# Editing a minibinder against odorant-binding protein 99b

The site on odorant-binding protein 99b, from Endopterygota, poses a mixed chemical problem. Its largely helical surface sets small nonpolar side chains among acidic and basic ones. A binder has to fit against the nonpolar groups while giving any charge it covers a substitute for the water it displaces.

Target sequence: MKLFILLLSLTLALADHHEGHSHDHGHGSSDYVVKTHEDLVRFRNMCAEQVHASAEDVAKYVKWDFADEEKSRCYLKCIFEHFGLFDATHGFDVHKIHEQLAGGAHVDHSDEVHQKIADCADNNAQGSDACTWAYRGGMCFMRSNLQLVQQSVKA

Starting minibinder, 90 residues: NIIEELEELLKEVPEDDVESREIIKEIIKILKKKKKKLEAAIASGNGGRALYRWQLKEAYAMALLEMYYEMDDPEDRLSTLKEMLAQAKQ

Backbone model:
């Protein structure tokens, strides 16, 4: 009992240090709630059912393997939409993607990570369907920041 | 059979790695309970969607177990077990 309480107190203290304070740069409408690992797992299951994924499909998706085909493209669109990072009208939200990758830590939206995200978030000048648009950006983010993307959804 | 594979994994995890062993035991417990519910649903003629969802759970768990065996970093292995647990609970 006492040891468990002490460990919990130490964990909370470390969490407070991770909750950086944004005195100057959070002035925008940064109301994005960073999604957790439990959220990711929930979204995976919802999106797998939505696109009628097979057992073979989900075995690849959980390994971060997304073939360039309609089912996988629409699966990634569904995932990004549930994260609140993409919609078919406005495309990608670069600031929110940066905040999600940082996992709640303070972010400087002028740093190199932000620039890499912005480079991947095209405006759909080609007029691709929304699944193709989401897939193109999503695969770009993963190629550019794979370790960071994977770490951002660990919980 | 994913449950059998996890039972074999449990034999390989050192007894002093309590956290990993407890996570694996919990995954097995959850999957056995859900498989029993699936079997009851099939026996009563109501198993279609439940079978599909079970097949996805089995595929998730097998793929994550493959990743676990390919890793050397203990922190990555533990994170993978936690992902398996979260996936089993859904």
């Amino acid at each position: 009992m006492k040891l468990f309480i002490l460990l919990l107190s130490l964990t909370l203290a470390l969490a407070d240090h991770h909750e950086g304070h944004s005195h100057d740069h959070g002035h925008g409408s940064s109301d994005y709630v960073v999604k957790t690992h439990e959220d990711l797992v929930r979204f995976r299951n919802m999106c797998a059912e939505q696109v009628h994924a097979s057992a073979e499909d989900v075995a690849k998706y959980v390994k971060w393997d997304f073939a360039d085909e309609e089912k996988s493209r629409c699966y990634l669109k569904c995932i990004f939409e549930h994260f609140g990072l993409f919609d078919a009208t406005h495309g990608f939200d670069v600031h929110k993607i940066h905040e999600q990758l940082a996992g709640g830590a303070h972010v400087d939206h002028s740093d190199e990570v932000h620039q890499k995200i912005a480079d991947c978030a095209d405006n759909n000048a080609q007029g691709s369907d929304a699944c193709t648009w989401a897939y193109r950006g999503g695969m770009c983010f993963m190629r550019s920041n794979l370790q960071l993307v994977q770490q951002s959804v660990k919980a | 059979n994913i449950i059998e594979e996890l039972e074999e994994l449990l034999k390989e995890v050192p007894e002093d790695d309590v956290e990993s062993r407890e996570i694996i035991k919990e995954i097995i417990k959850i999957l056995k309970k859900k498989k029993k519910k699936l079997e009851a649903a099939i026996a009563s003629g109501n198993g279609g969607r439940a079978l599909y969802r079970w097949q996805l759970k089995e595929a998730y768990a097998m793929a994550l177990l493959e990743m676990y065996y390919e890793m050397d970093d203990p922190e990555d292995r533990l994170s993978t077990l936690k992902e398996m647990l979260a996936q089993a609970k859904q």

All structures and outcomes here are computed predictions, with nothing measured in a laboratory. Each candidate is made from, and compared with, the best design so far, called the template.

## Candidate 1: A59F

A59, on the binder's third helix, rests against target A55. Replacing it with phenylalanine makes computed binding go down, and the edit is dropped. The candidate has no reliably placed complex, so the reason is an inference: a space that suits a methyl group may be too tight for an aromatic ring.

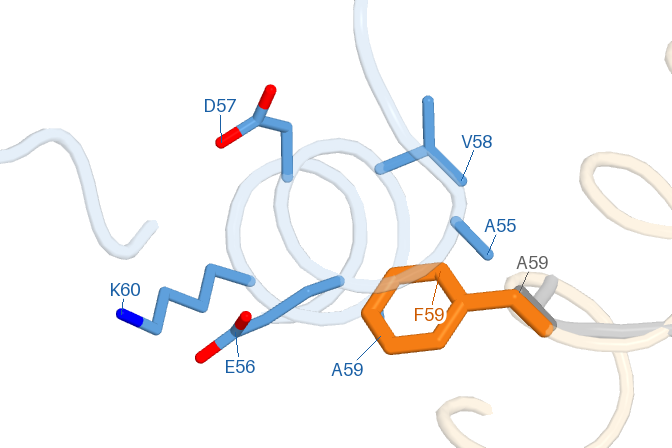
A59F near target A55, V58 and A59, with the old side chain gray, the new one orange and target residues blue. Here and below, any dashes link polar atoms that lie close in one sampled model; the text follows the consensus of the predictions, so the two can differ.

## Candidate 2: L56E

One turn earlier on that helix, binder L56 makes a nonpolar contact with target V58. With glutamate here, the candidate is a far poorer predicted binder, so leucine stays. No dependable arrangement of the two proteins emerges. Pressing a carboxylate against valine would probably strip water from the charge without supplying a polar partner.

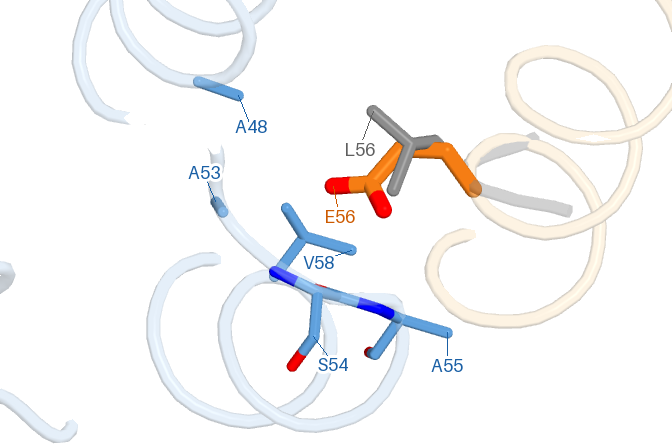
L56E beside target A48, A53, A55 and V58.

## Candidate 3: E66Q

Binder E66, farther along the third helix, forms a salt bridge with target K63. Glutamine keeps roughly the same shape but removes the charge. The predicted effect is strongly negative, and the template is unchanged. Although the new contacts are uncertain, the similarity of the two side chains suggests that the charge itself matters opposite this lysine.

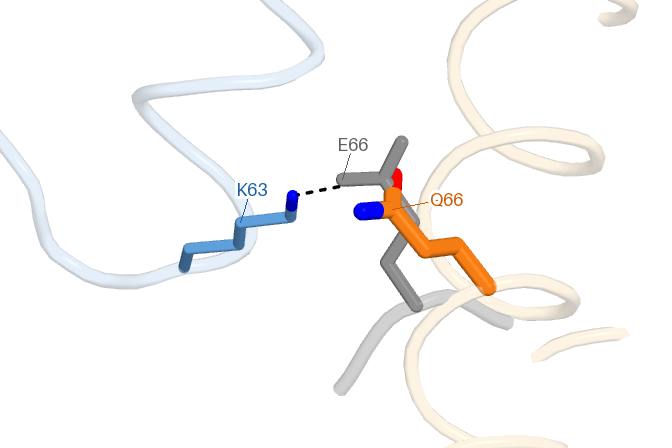
E66Q with target K63.

## Candidate 4: L56I and A59L

This candidate changes the binder residues touching target V58 and A55, respectively, while keeping both nonpolar. It ranks far lower and is set aside, with its placement on the target unresolved. Isoleucine branches closer to the backbone than leucine, and leucine is much larger than alanine. Either change could spoil a close fit, and their effects cannot be separated.

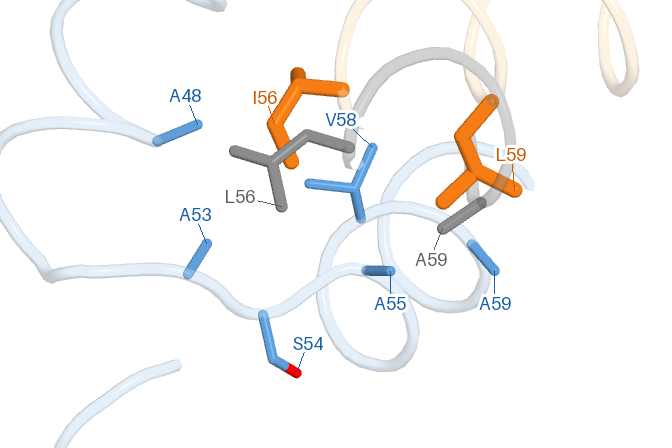
L56I and A59L near target A48, A55, V58 and A59.

## Candidate 5: L56P

Here proline replaces binder L56, the neighbor of target V58. The edit is predicted to be deleterious and is not kept. There is no trustworthy pose to inspect, but proline lacks the backbone amide hydrogen that a helix uses for hydrogen bonding. It may distort the helix as well as give up leucine's reach toward the valine.

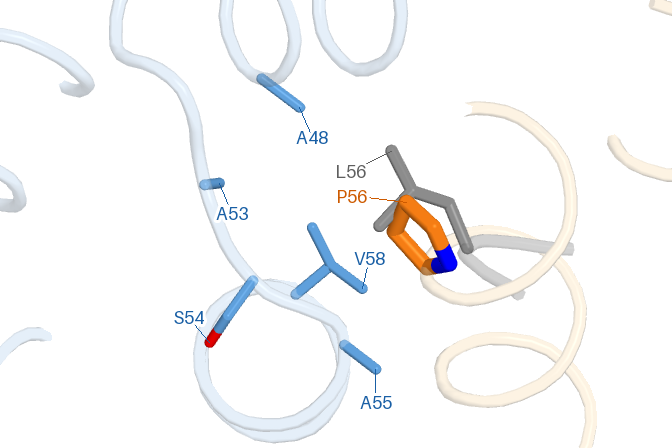
L56P beside target A48, A53, A55 and V58.

## Candidate 6: M67Q and A86E

Binder M67, on the third helix, lies against target K63, while binder A86, on the fourth, only grazes target H37 and V41. With glutamine and glutamate in their places, computed binding goes up sharply. Both edits enter the template.

Binder Q67 keeps the contact with target K63, and E86 now lies against target H37, E38 and V41. The longer side chain at 86 plausibly covers surface that alanine cannot reach, while glutamine may suit the polar surroundings of a lysine. Neither edit is tested alone, so neither can claim the gain. Notice that it comes despite binder E86 sitting near the like charge of target E38.

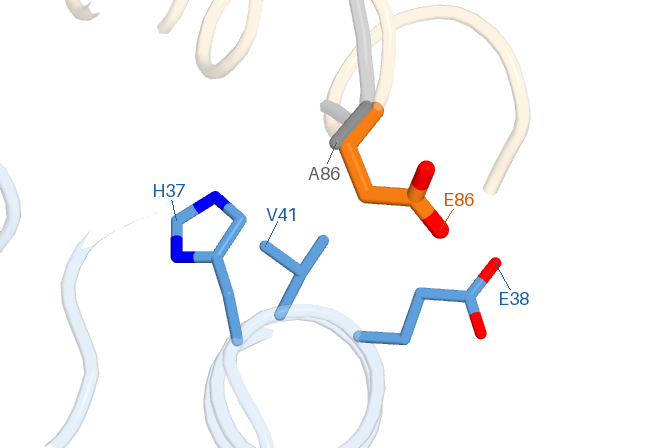
A86E with target H37, E38 and V41.

## Candidate 7: Q87K

On the template's fourth helix, Q87 hydrogen-bonds to target R44 and N45. Lysine at this position gives a much poorer predicted binder, and glutamine is retained. The binder adopts a different pose, in which K87 has no lasting contact with the target. An amide can both donate and accept hydrogen bonds, whereas lysine only donates and may also be repelled by target R44.

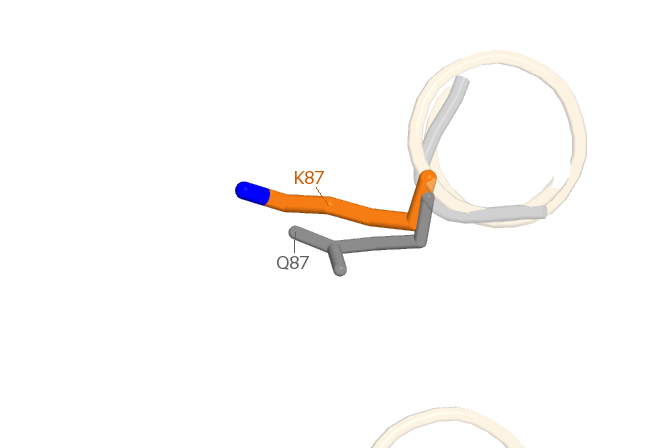
Q87K, with no target residue close enough to be drawn.

## Candidate 8: A43E

Binder A43 sits on the second helix and makes no consistent contact with the target. The edit to glutamate is predicted to be neutral and is not carried forward. E43 finds no steady partner either, which probably explains why the added charge matters so little.

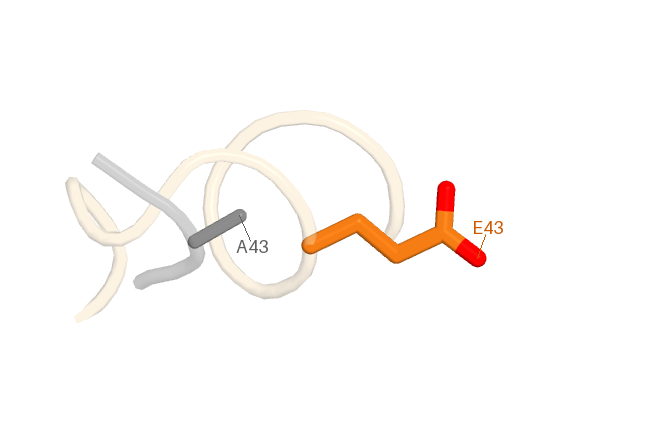
A43E, with no target residue within drawing range.

## Candidate 9: P14D

Aspartate replaces binder P14, a loop residue with no regular partner on the target. The candidate ranks about level with the template, which keeps its proline. D14 also stays out of the interface, so any added flexibility in this loop seems to have little bearing on it.

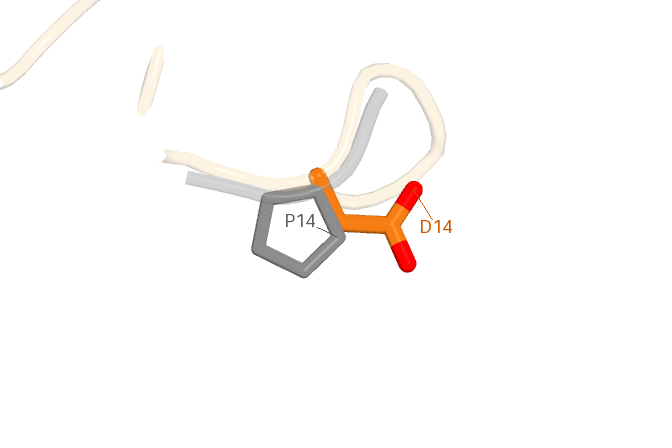
P14D, with no target residue near enough to show.

## Candidate 10: E86K

Binder E86 touches target H37, E38 and V41, with its negative charge close to that of E38. Lysine reverses the charge. Computed binding goes down steeply, and glutamate stays.

Simple charge pairing would suggest the opposite result, and without a reliable pose the contacts cannot explain it. One possibility is that the wider surroundings, including target R44, disfavor a positive charge on this helix. A single nearby like charge is weak grounds for judging a residue.

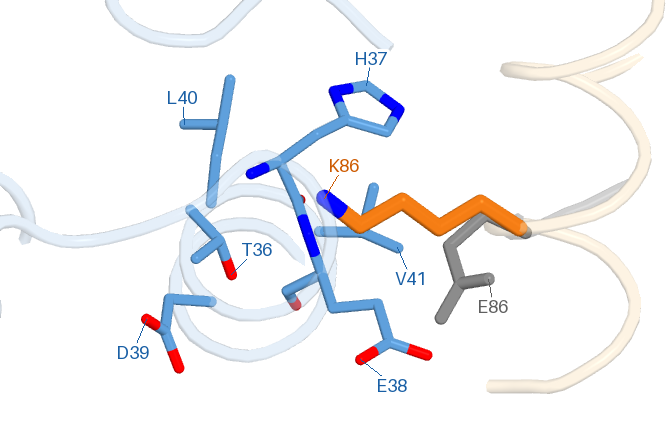
E86K near target H37, E38, D39 and V41.

## Candidate 11: Q55K and Q87K

Lysines replace binder Q55, which just brushes target A55 from the third helix, and binder Q87, the hydrogen-bond partner of target R44 and N45. Together they are predicted to be strongly deleterious, and neither is kept. The binder's position is left uncertain. Since Q87K alone causes a large drop, it could account for this one, and little can be concluded about Q55K.

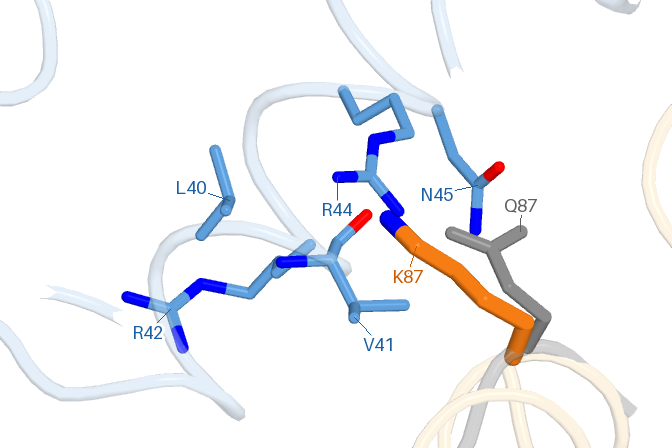
Q87K near target V41, R42, R44 and N45.

## Candidate 12: Y52K

Binder Y52, on the third helix, leans on target E49 and hydrogen-bonds to the backbone of target A53. The lysine candidate ranks far lower, leaving the template as it is.

K52 holds no steady contact, even with an acidic residue in the neighborhood. Binder R53 also loses its packing against target E49, as does binder Q67 against target K63. New contacts appear from binder L56, A59 and Y60 to target A48, V58 and the R44 backbone, respectively, but apparently do not compensate. A flexible lysine seems a poor substitute for a broad ring bearing a well-positioned hydroxyl.

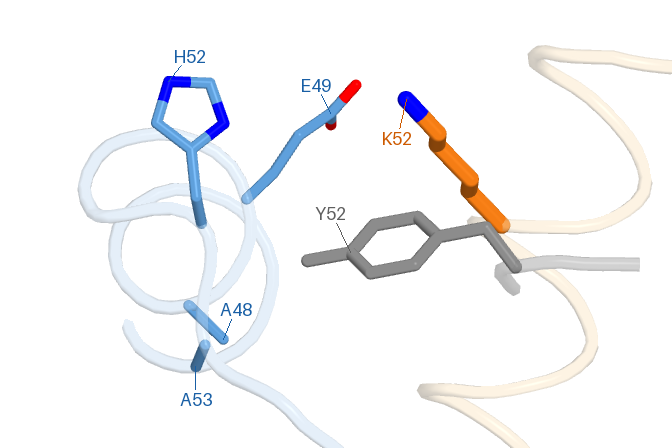
Y52K with target A48, E49, H52 and A53.

## Candidate 13: E83D

From the fourth helix, binder E83 touches target H37 and forms a salt bridge with target R44. Aspartate carries the same charge on a chain one methylene shorter. The predicted effect is positive, and this candidate becomes the template.

D83 keeps both interactions and adds a hydrogen bond to target H37. Binder Q90 also gains a hydrogen bond to the backbone of target E38. The shorter chain probably positions the carboxylate better for both the histidine and the arginine, and it has less freedom of motion to lose in the complex.

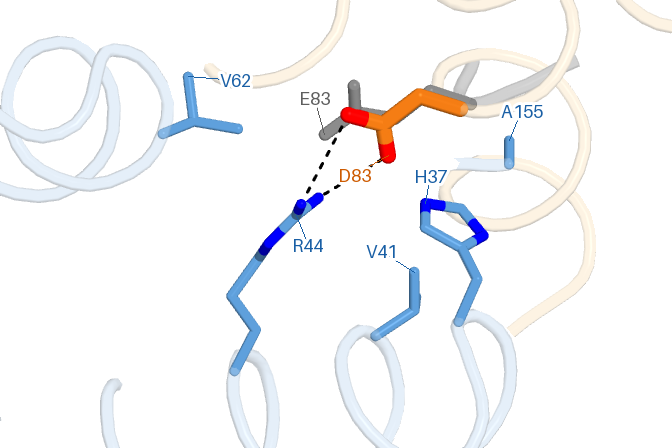
E83D with target H37, V41, R44, V62 and A155.

## Candidate 14: Y52R and E86Y

Arginine replaces binder Y52, which contacts target E49 and the A53 backbone, and tyrosine replaces binder E86, next to target H37, E38 and V41. The result is a poorer predicted binder, and both edits are discarded.

R52 preserves the backbone hydrogen bond but no longer rests on target E49. Y86 touches the same residues as glutamate, without the like-charge pairing. Elsewhere, binder L56 trades target V58 for A48 and E49, binder Q90 meets target N45, and binder E66 and Q67 both lose target K63. The lost salt bridge may contribute, as E66Q suggests, but the drop cannot be assigned to either edit.

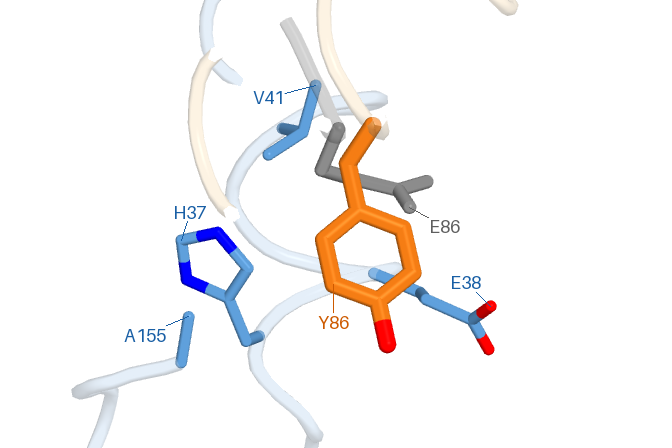
E86Y with target H37, E38, V41 and A155.

## Candidate 15: R53K

Binder R53, on the third helix, lies along target E49 and forms a salt bridge with it. After a swap to lysine, computed binding is essentially unchanged, and arginine remains in the template. K53 keeps the salt bridge, although close packing against target E49 is lost both here and at binder Y52. The positive charge appears to matter more than the group carrying it.

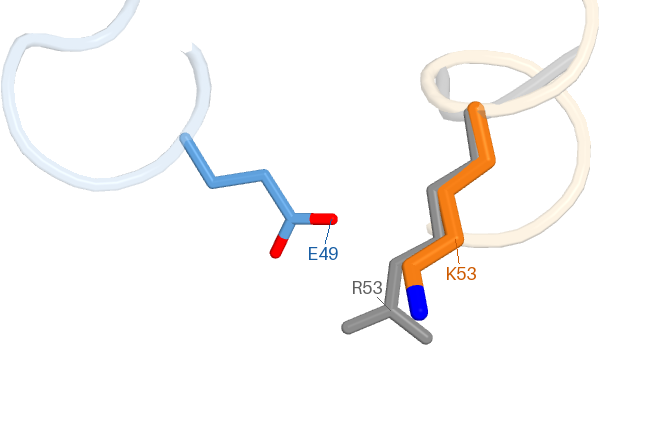
R53K with target E49.

## Candidate 16: Y60G

In the middle of the third helix, binder Y60 nestles against target R44, V58 and V62 and hydrogen-bonds to the R44 backbone. Glycine removes the whole side chain. This candidate ranks much lower and is rejected. The binder sits differently, and G60 makes no persistent contact. Lost nonpolar bulk is a likely cause, and glycine's tendency to destabilize helices may add to it.

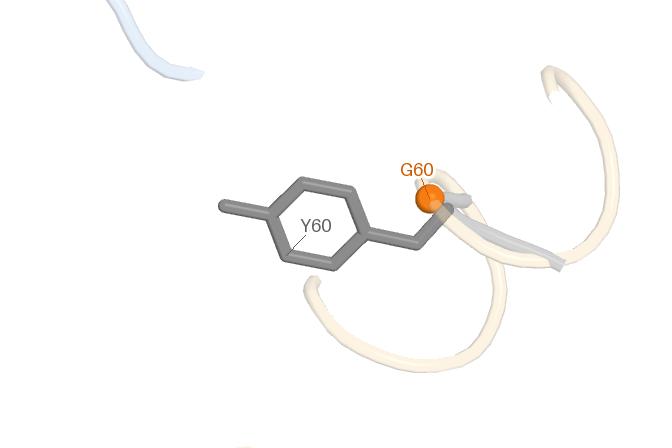
Y60G, with no target residue close enough to appear.

## Candidate 17: Y60M

Methionine puts a flexible nonpolar chain where binder Y60 meets target R44, V58 and V62. The predicted effect is neutral, so the template keeps tyrosine. M60 touches the same residues without the backbone hydrogen bond, and binder Y52 loses its contact with target E49. Neither the ring nor the hydroxyl at 60 seems essential if the nonpolar surface stays covered.

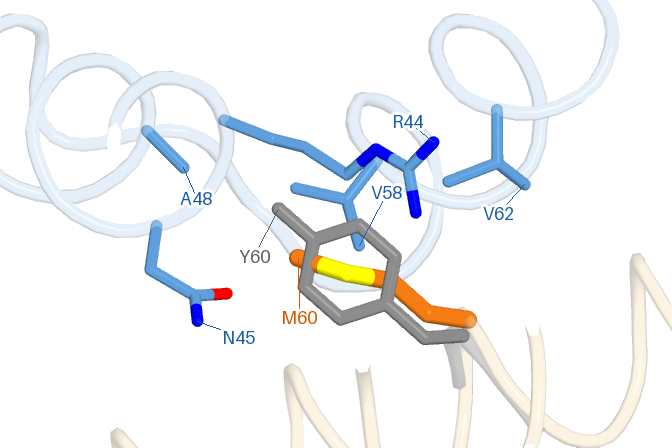
Y60M with target R44, N45, A48, V58 and V62.

## Candidate 18: Y60I

Isoleucine, shorter and branched, takes the place of binder Y60 opposite target R44, V58 and V62. The candidate ranks about the same as the template and is not adopted. I60 loses target R44 but still reaches both valines. Read alongside glycine and methionine, this suggests that covering target V58 and V62 is the position's main job.

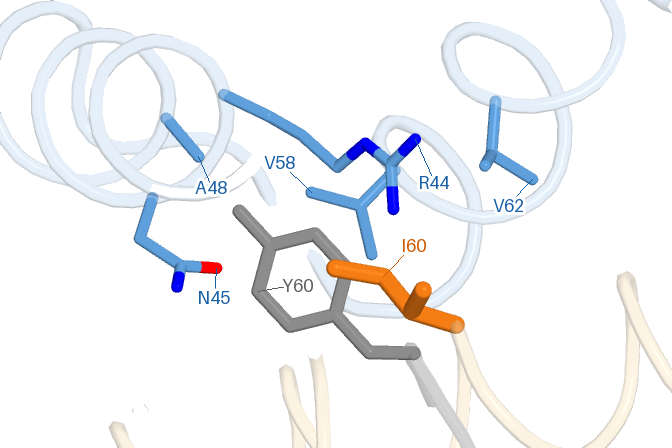
Y60I with target R44, N45, A48, V58 and V62.

## The resulting design

The best design overall is candidate 13, which carries M67Q, E83D and A86E. It ranks far higher than the starting design, and its interface is predicted with confidence.

Final sequence: NIIEELEELLKEVPEDDVESREIIKEIIKILKKKKKKLEAAIASGNGGRALYRWQLKEAYAMALLEQYYEMDDPEDRLSTLKDMLEQAKQ

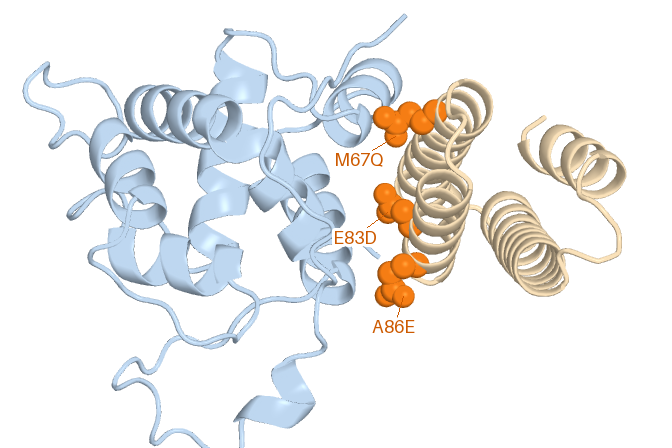
The whole final complex, with the target pale blue, the binder pale orange and the side chains changed by M67Q, E83D and A86E as orange spheres.

## What this target wants from a binder

On the binder's third helix, the predictions favor a nonpolar center flanked by complementary charges. The center has leucine at 56 against target V58, a small residue at 59 against target A55, and a sizable hydrophobic side chain at 60, where tyrosine, methionine and isoleucine all serve. On one side, binder Y52 reaches the backbone of target A53, and arginine or lysine at 53 pairs with target E49. On the other, binder E66 pairs with target K63, which binder Q67 also touches.

On the fourth helix, the predictions favor aspartate at 83 for target H37 and R44, and glutamine at 87 for target R44 and N45. Glutamate at 86, introduced together with Q67, is favored against target H37, E38 and V41. Binder R49, A63, L64, D76, K82 and Q90 also contact the target in the final model, but their preferences are untested.

The predictions argue against lysine at binder positions 52, 86 and 87, glutamate or proline at 56, a bulky ring at 59, glycine at 60 and loss of the negative charge at 66.